# Minibinder replacements against a Cytophagales CMP/dCMP deaminase

The target was a zinc-binding CMP/dCMP deaminase from Cytophagales.

Target sequence: MDEHHKFLQRCHELALQAGRSGNTPVGAVIVREGVIVGEGIEATRPDNDITRHAEVEAIRDALNRLGTDKLTGCAMYTTHEPCILCSYAIRHYQISWVGFEHAVPAVGGVSSPWPILTAADIQIWTPPPMIVTFESPHDA

Starting binder sequence: SADEEDMIEFLRALETEEGVERLRNIAKKLAERNGDPDFVKIFEKFLEWLIEKSRKIKEAKEAKQ

All structures and binding effects described here came from computational prediction, and none was measured in a laboratory.

## E4D+L11E+N34D+D38N

In the prediction, E4D+L11E+N34D+D38N appeared to impair binding severely, and the mutant could not be placed reliably on the target. In the starting design, which served as the baseline, binder Leu11 lay against target Ile84 and Trp114, and binder Asn34 hydrogen-bonded to target Tyr93. A carboxylate beside those first two hydrophobic residues was plausibly costly, although no replacement was isolated.

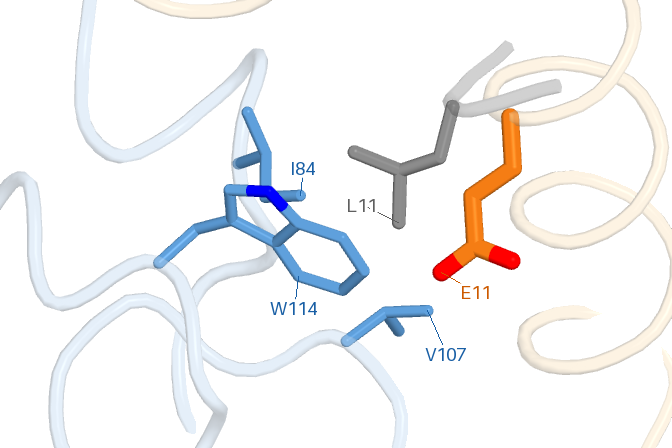
L11E beside target Ile84, Val107 and Trp114, with the old side chain gray, the new one orange and target residues blue. Only one of the repeated predictions is pictured each time, with dashes for its possible hydrogen bonds; the text follows the consensus of the predictions, so the two can differ.

## M7L+R33L

With M7L+R33L, predicted binding went down sharply, leaving no trustworthy bound arrangement. Binder Met7 had nestled among target Ile50, Cys83, Leu85 and Val107, while binder Arg33 had hydrogen-bonded to target Thr51. Leucine lacks both methionine's flexible reach and arginine's hydrogen-bond donors, so either replacement could have contributed.

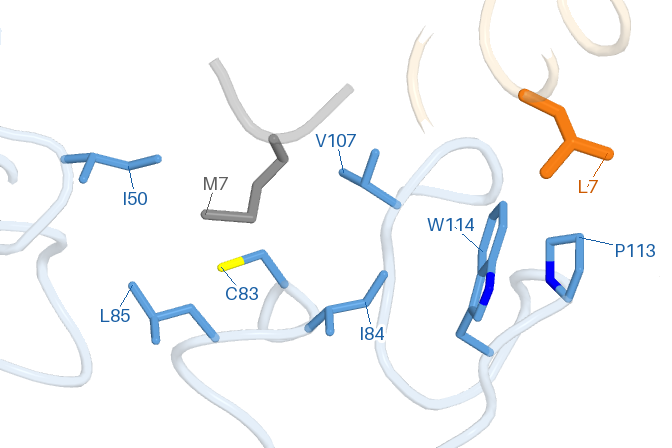
M7L, laid onto the baseline pose, among target Ile50, Cys83, Leu85 and Val107.

## F46P

F46P was evaluated for its predicted effect on binding, and the call was unfavorable. Phe46, in binder helix 3, had contacted target Ile84, Tyr88, Ile116 and Trp125. Proline kept the two aromatic partners and met target Ile122, but lost Ile84 and Ile116. It probably filled this hydrophobic surface less well and, lacking a backbone NH, may have distorted the helix.

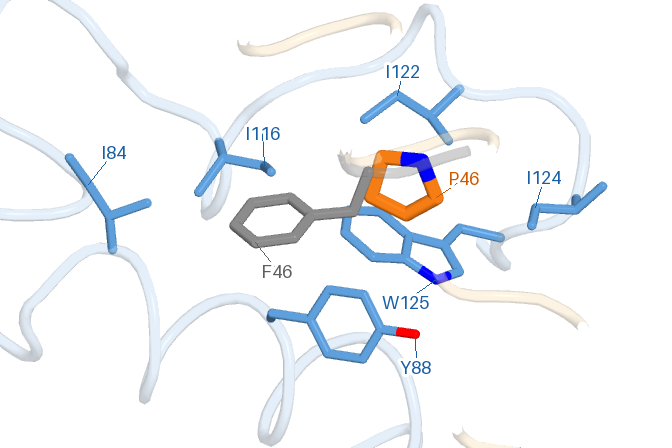
F46P near target Ile84, Tyr88, Ile116 and Trp125.

## F39H

F39H appeared to weaken modelled binding. In binder helix 3, Phe39 had rested against target Tyr88, Ala89, His92 and Tyr93. Histidine retained only Tyr88, to which it hydrogen-bonded, suggesting that a smaller, more polar ring covered this largely aromatic patch poorly.

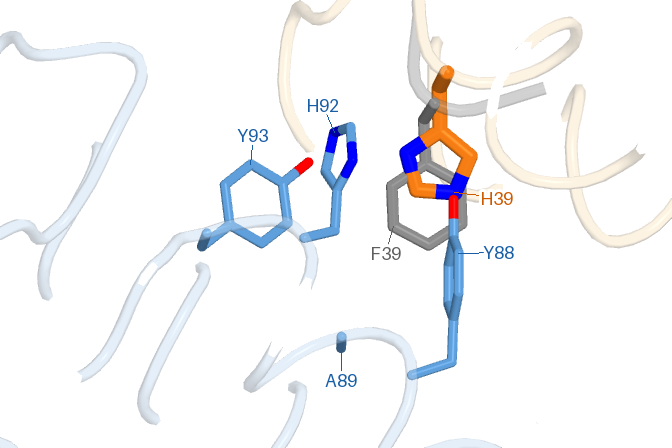
F39H beside target Tyr88, Ala89, His92 and Tyr93.

## E4Q+M7Q+L11D+R33F

Computed binding went down with E4Q+M7Q+L11D+R33F. Along binder helix 1, Gln4 lost target Val104 and Ala106, Gln7 kept only target Val107, and Asp11 kept only target Trp114. Binder Phe33 lay against target Arg60 but gave up the hydrogen bond to Thr51. Making two hydrophobic positions polar was a likely contributor.

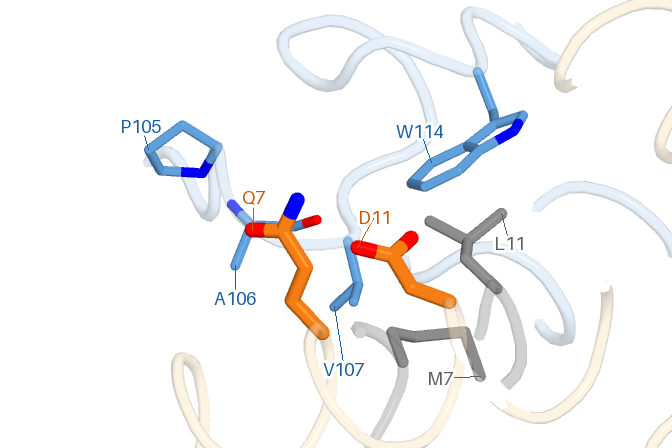
M7Q and L11D near target Ala106, Val107 and Trp114, with the old binder laid onto the new pose.

## S1G+K29I+L30R+S54G

The predicted verdict on binding for S1G+K29I+L30R+S54G was unfavorable. The binder lost Lys29's salt bridge to target Asp49 and Ser54's hydrogen bond to target Trp114, while its first residue stayed peripheral. Binder Leu30 had contacted target Thr51 and Leu85. Arginine there paired with Asp49 and hydrogen-bonded to Thr51, but approached the target's positive Arg52 and Arg60. The pose shifted, perhaps partly through that repulsion.

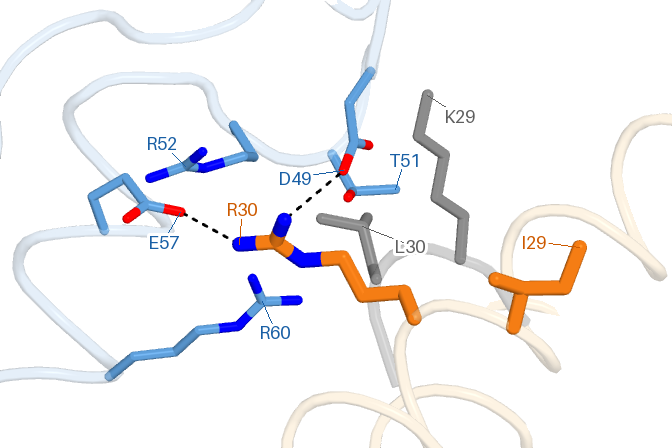
L30R and K29I near target Asp49, Thr51, Arg52 and Arg60, with the old binder laid onto the new pose.

## F43M

F43M appeared to reduce predicted binding. Methionine in binder helix 3 preserved both the side-chain contact and the backbone hydrogen bond with target Tyr88, so local contacts did not explain the result. Losses elsewhere, including that between binder Met7 and target Leu85, hinted that the ring had helped position the other helices.

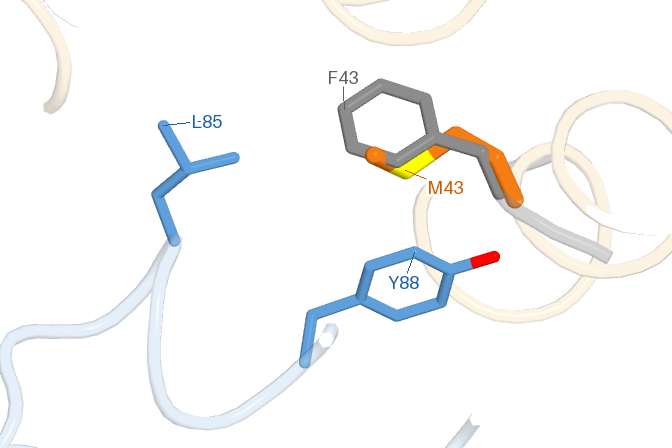
F43M beside target Leu85 and Tyr88.

## M7L+I26V+L30I+K53I

With M7L+I26V+L30I+K53I, expected binding fell. Binder Leu7 lost target Ile50 and Leu85 while gaining His53, and binder Asp6 lost its salt bridge to target Arg45. Binder Val26 and Ile30 broadened their contacts, and Ile53 still met target Trp114. The helix 1 losses may have outweighed any gains.

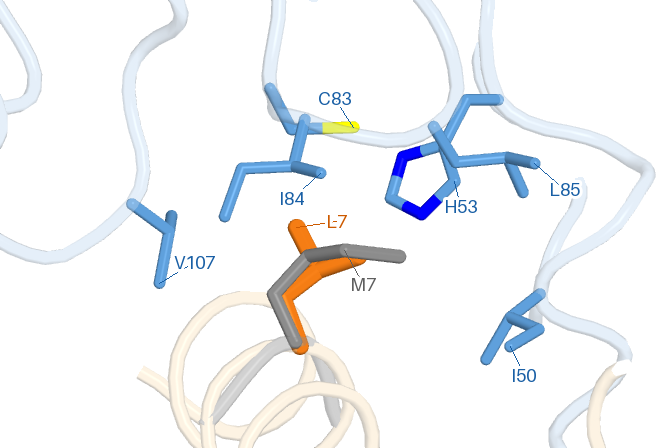
M7L among target Ile50, His53, Cys83, Leu85 and Val107.

## A2I+R33M+F43M+L50F

A2I+R33M+F43M+L50F was assessed for binding, and the prediction was strongly unfavorable, with no dependable placement. Binder Ala2 had only grazed the target, but Arg33 had bonded to target Thr51, Phe43 had met target Tyr88, and Leu50 had met target Ile84 and Trp114. F43M had already fared worse alone, and the lost arginine or the bulkier Phe50 may have compounded that.

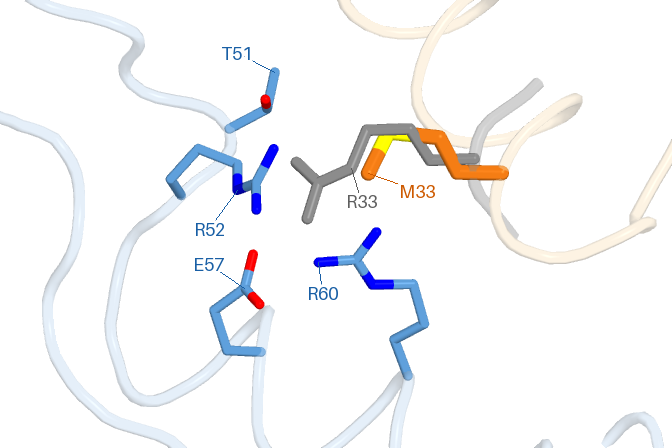
R33M near target Thr51, Arg52, Glu57 and Arg60.

## L30V

L30V appeared to improve predicted binding, and this mutant became the baseline. In binder helix 2, valine kept target Thr51 but gave up Leu85, while binder Asn34 gained contact with target Arg60. The shorter side chain may have let this end of the helix settle closer.

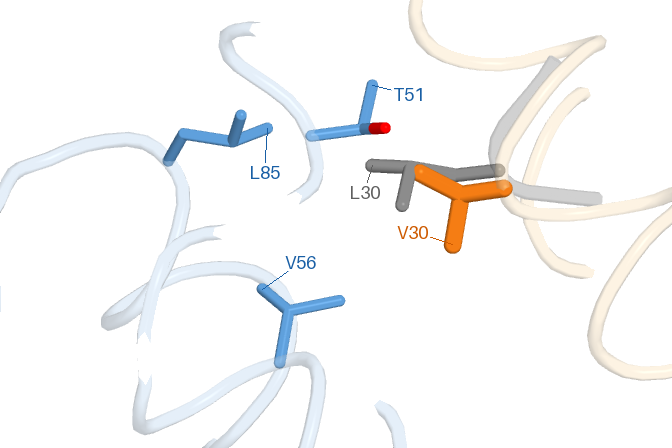
L30V beside target Thr51, Val56 and Leu85.

## M7L

Modelled binding went down steeply with M7L alone. Binder Leu7 kept target Cys83 and Val107 but again exchanged Ile50 and Leu85 for His53, and binder Glu4 lost target Val104. Both side chains are hydrophobic, so shape probably mattered: unbranched methionine can thread into spaces that leucine cannot reach.

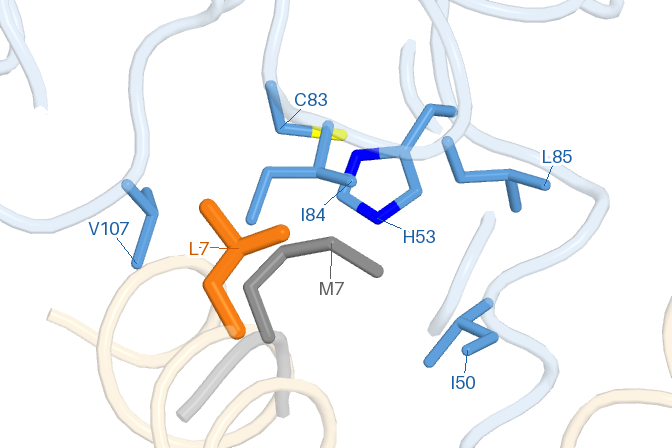
M7L near target Ile50, His53, Cys83, Leu85 and Val107.

## N34L

For N34L, the computed call on binding was unfavorable. At the end of binder helix 2, Asn34 had touched target Arg60 and Leu63 and hydrogen-bonded to Tyr93. Leucine still touched Arg60 and Tyr93, but nonpolar contact apparently did not compensate for the missing bond.

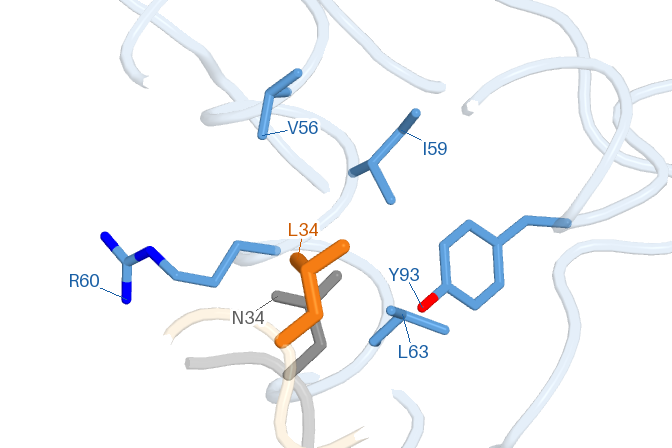
N34L beside target Arg60, Leu63 and Tyr93.

## A2P+I26V

A2P+I26V appeared to strengthen computed binding, and both replacements joined L30V in the baseline. Binder Pro2 only brushed target Thr24 and Arg45. Val26, in binder helix 2, kept target Ile50 and added Leu85, although binder Phe10 lost Ile50. Proline often suits the start of a helix, and valine may have adjusted the fit, but their contributions were not separated.

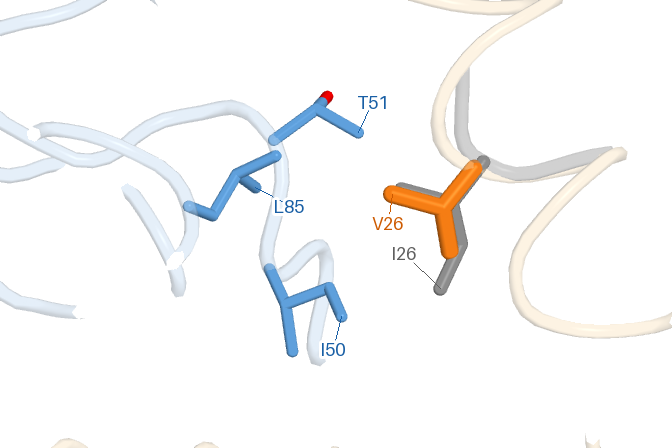
I26V near target Ile50, Thr51 and Leu85.

## I42K+W49R+K53Y+I57R

With I42K+W49R+K53Y+I57R, predicted binding went up, and all of these helix 3 replacements entered the baseline. Binder Arg49 made a salt bridge to target Asp121 where tryptophan had hydrogen-bonded, though it relinquished target Pro115 and Ala119. Binder Tyr53 spread across target Trp114, Pro115 and Ile116, whereas lysine had reached only Trp114.

Binder Lys42 kept target Tyr88 and Ile124 but lost His92, and binder Arg57 retained target Pro113 and Trp114. Charge pairing and broader coverage of the target loop plausibly helped, but the credit belonged to the set.

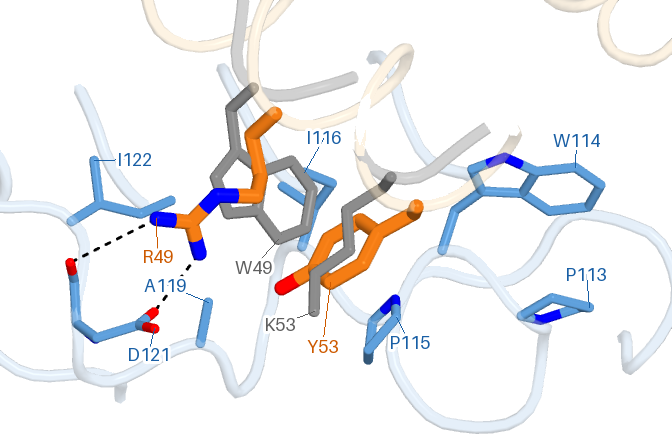
W49R and K53Y beside target Trp114, Pro115, Ile116 and Asp121.

## D6Q+L11V+R33I+D38V

D6Q+L11V+R33I+D38V was evaluated, and its predicted effect on binding was highly unfavorable, with no credible complex emerging. The mutant removed the charges that had paired binder Asp6 with target Arg45 and binder Arg33 with target Asp49. It also shortened binder Leu11 and replaced the peripheral Asp38. The missing salt bridges were a reasonable but unproven explanation.

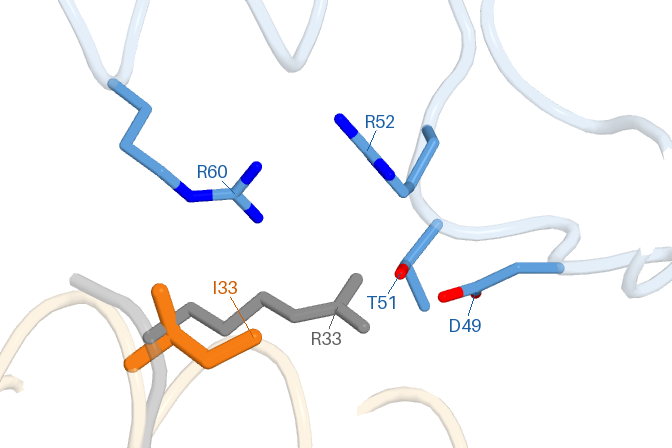
R33I near target Asp49, Thr51, Arg52 and Arg60.

## D6E

D6E appeared to impair predicted binding greatly. In binder helix 1, Asp6 had paired with target Arg45 and touched Ile50, whereas glutamate merely skimmed target Thr44, Asn48 and Ile50. Binder Asp3 lost its own salt bridge to Arg45 too. With the charge unchanged, the extra methylene probably upset the geometry of this network.

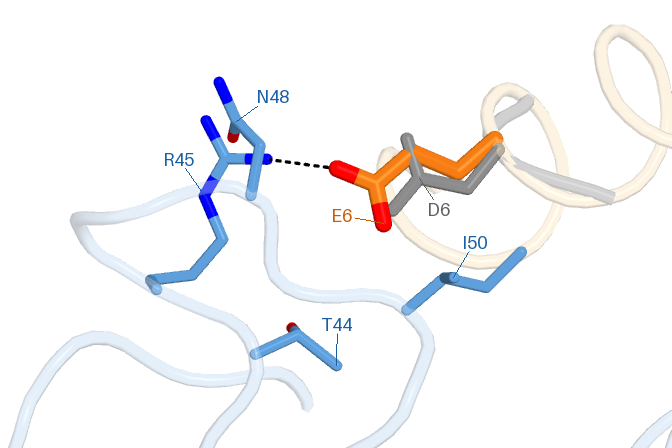
D6E beside target Thr44, Arg45, Asn48 and Ile50.

## N34L revisited

Predicted binding dropped sharply when N34L was made on the current baseline. The binder again lost its contact with target Leu63 and the hydrogen bond from position 34 to target Tyr93. This time binder Arg33 also lost its hydrogen bond to target Thr51, which may have deepened the penalty despite a new salt bridge to target Glu57.

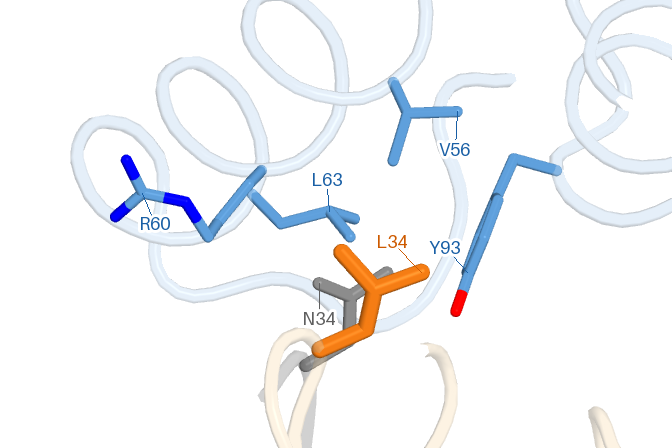
N34L near target Val56, Arg60, Leu63 and Tyr93.

## The final design and the target's preferences

The best design carried A2P+I26V+L30V+I42K+W49R+K53Y+I57R. It had a confidently modelled interface and was predicted to bind far better than the start.

Final binder sequence: SPDEEDMIEFLRALETEEGVERLRNVAKKVAERNGDPDFVKKFEKFLERLIEYSRKRKEAKEAKQ

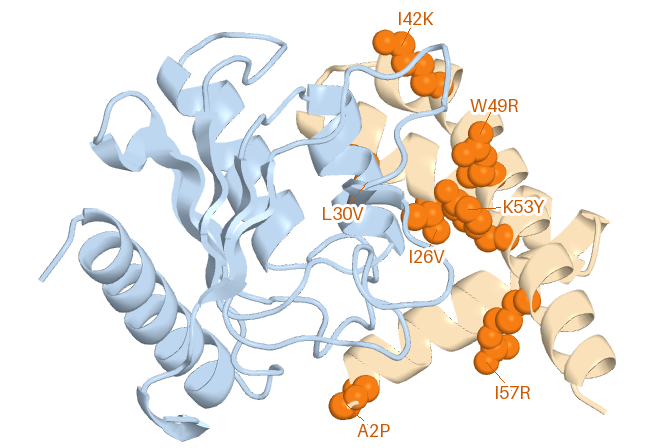
The whole final complex, with the target pale blue, the binder pale orange and side chains that differ from the start as orange spheres.

The predictions favored a hydrophobic center on the binder: flexible Met7 against target Ile50, Cys83, Leu85 and Val107, and phenylalanines at 39, 43 and 46 around target Tyr88. Binder Leu11 and Leu50 covered target Ile84 and Trp114, though neither was replaced alone. Compact valine was preferred at binder position 30 and, together with Pro2, at 26.

Around that center, they favored well-placed polar groups: binder Asp3 and Asp6 facing target Arg45, binder Asn34 bonding to target Tyr93, and binder Arg33, replaced only in combinations, engaging target Asp49 and Thr51. Binder Arg49 beside target Asp121 and binder Tyr53 beside target Trp114 were favored as part of a set with Lys42 and Arg57.

The predictions argued against proline at binder position 46, polar replacements in the hydrophobic center, methionine at 43 and leucine at 34. They also strongly disfavored the seemingly conservative M7L and D6E, suggesting that those positions need a particular shape and length as well as suitable chemistry.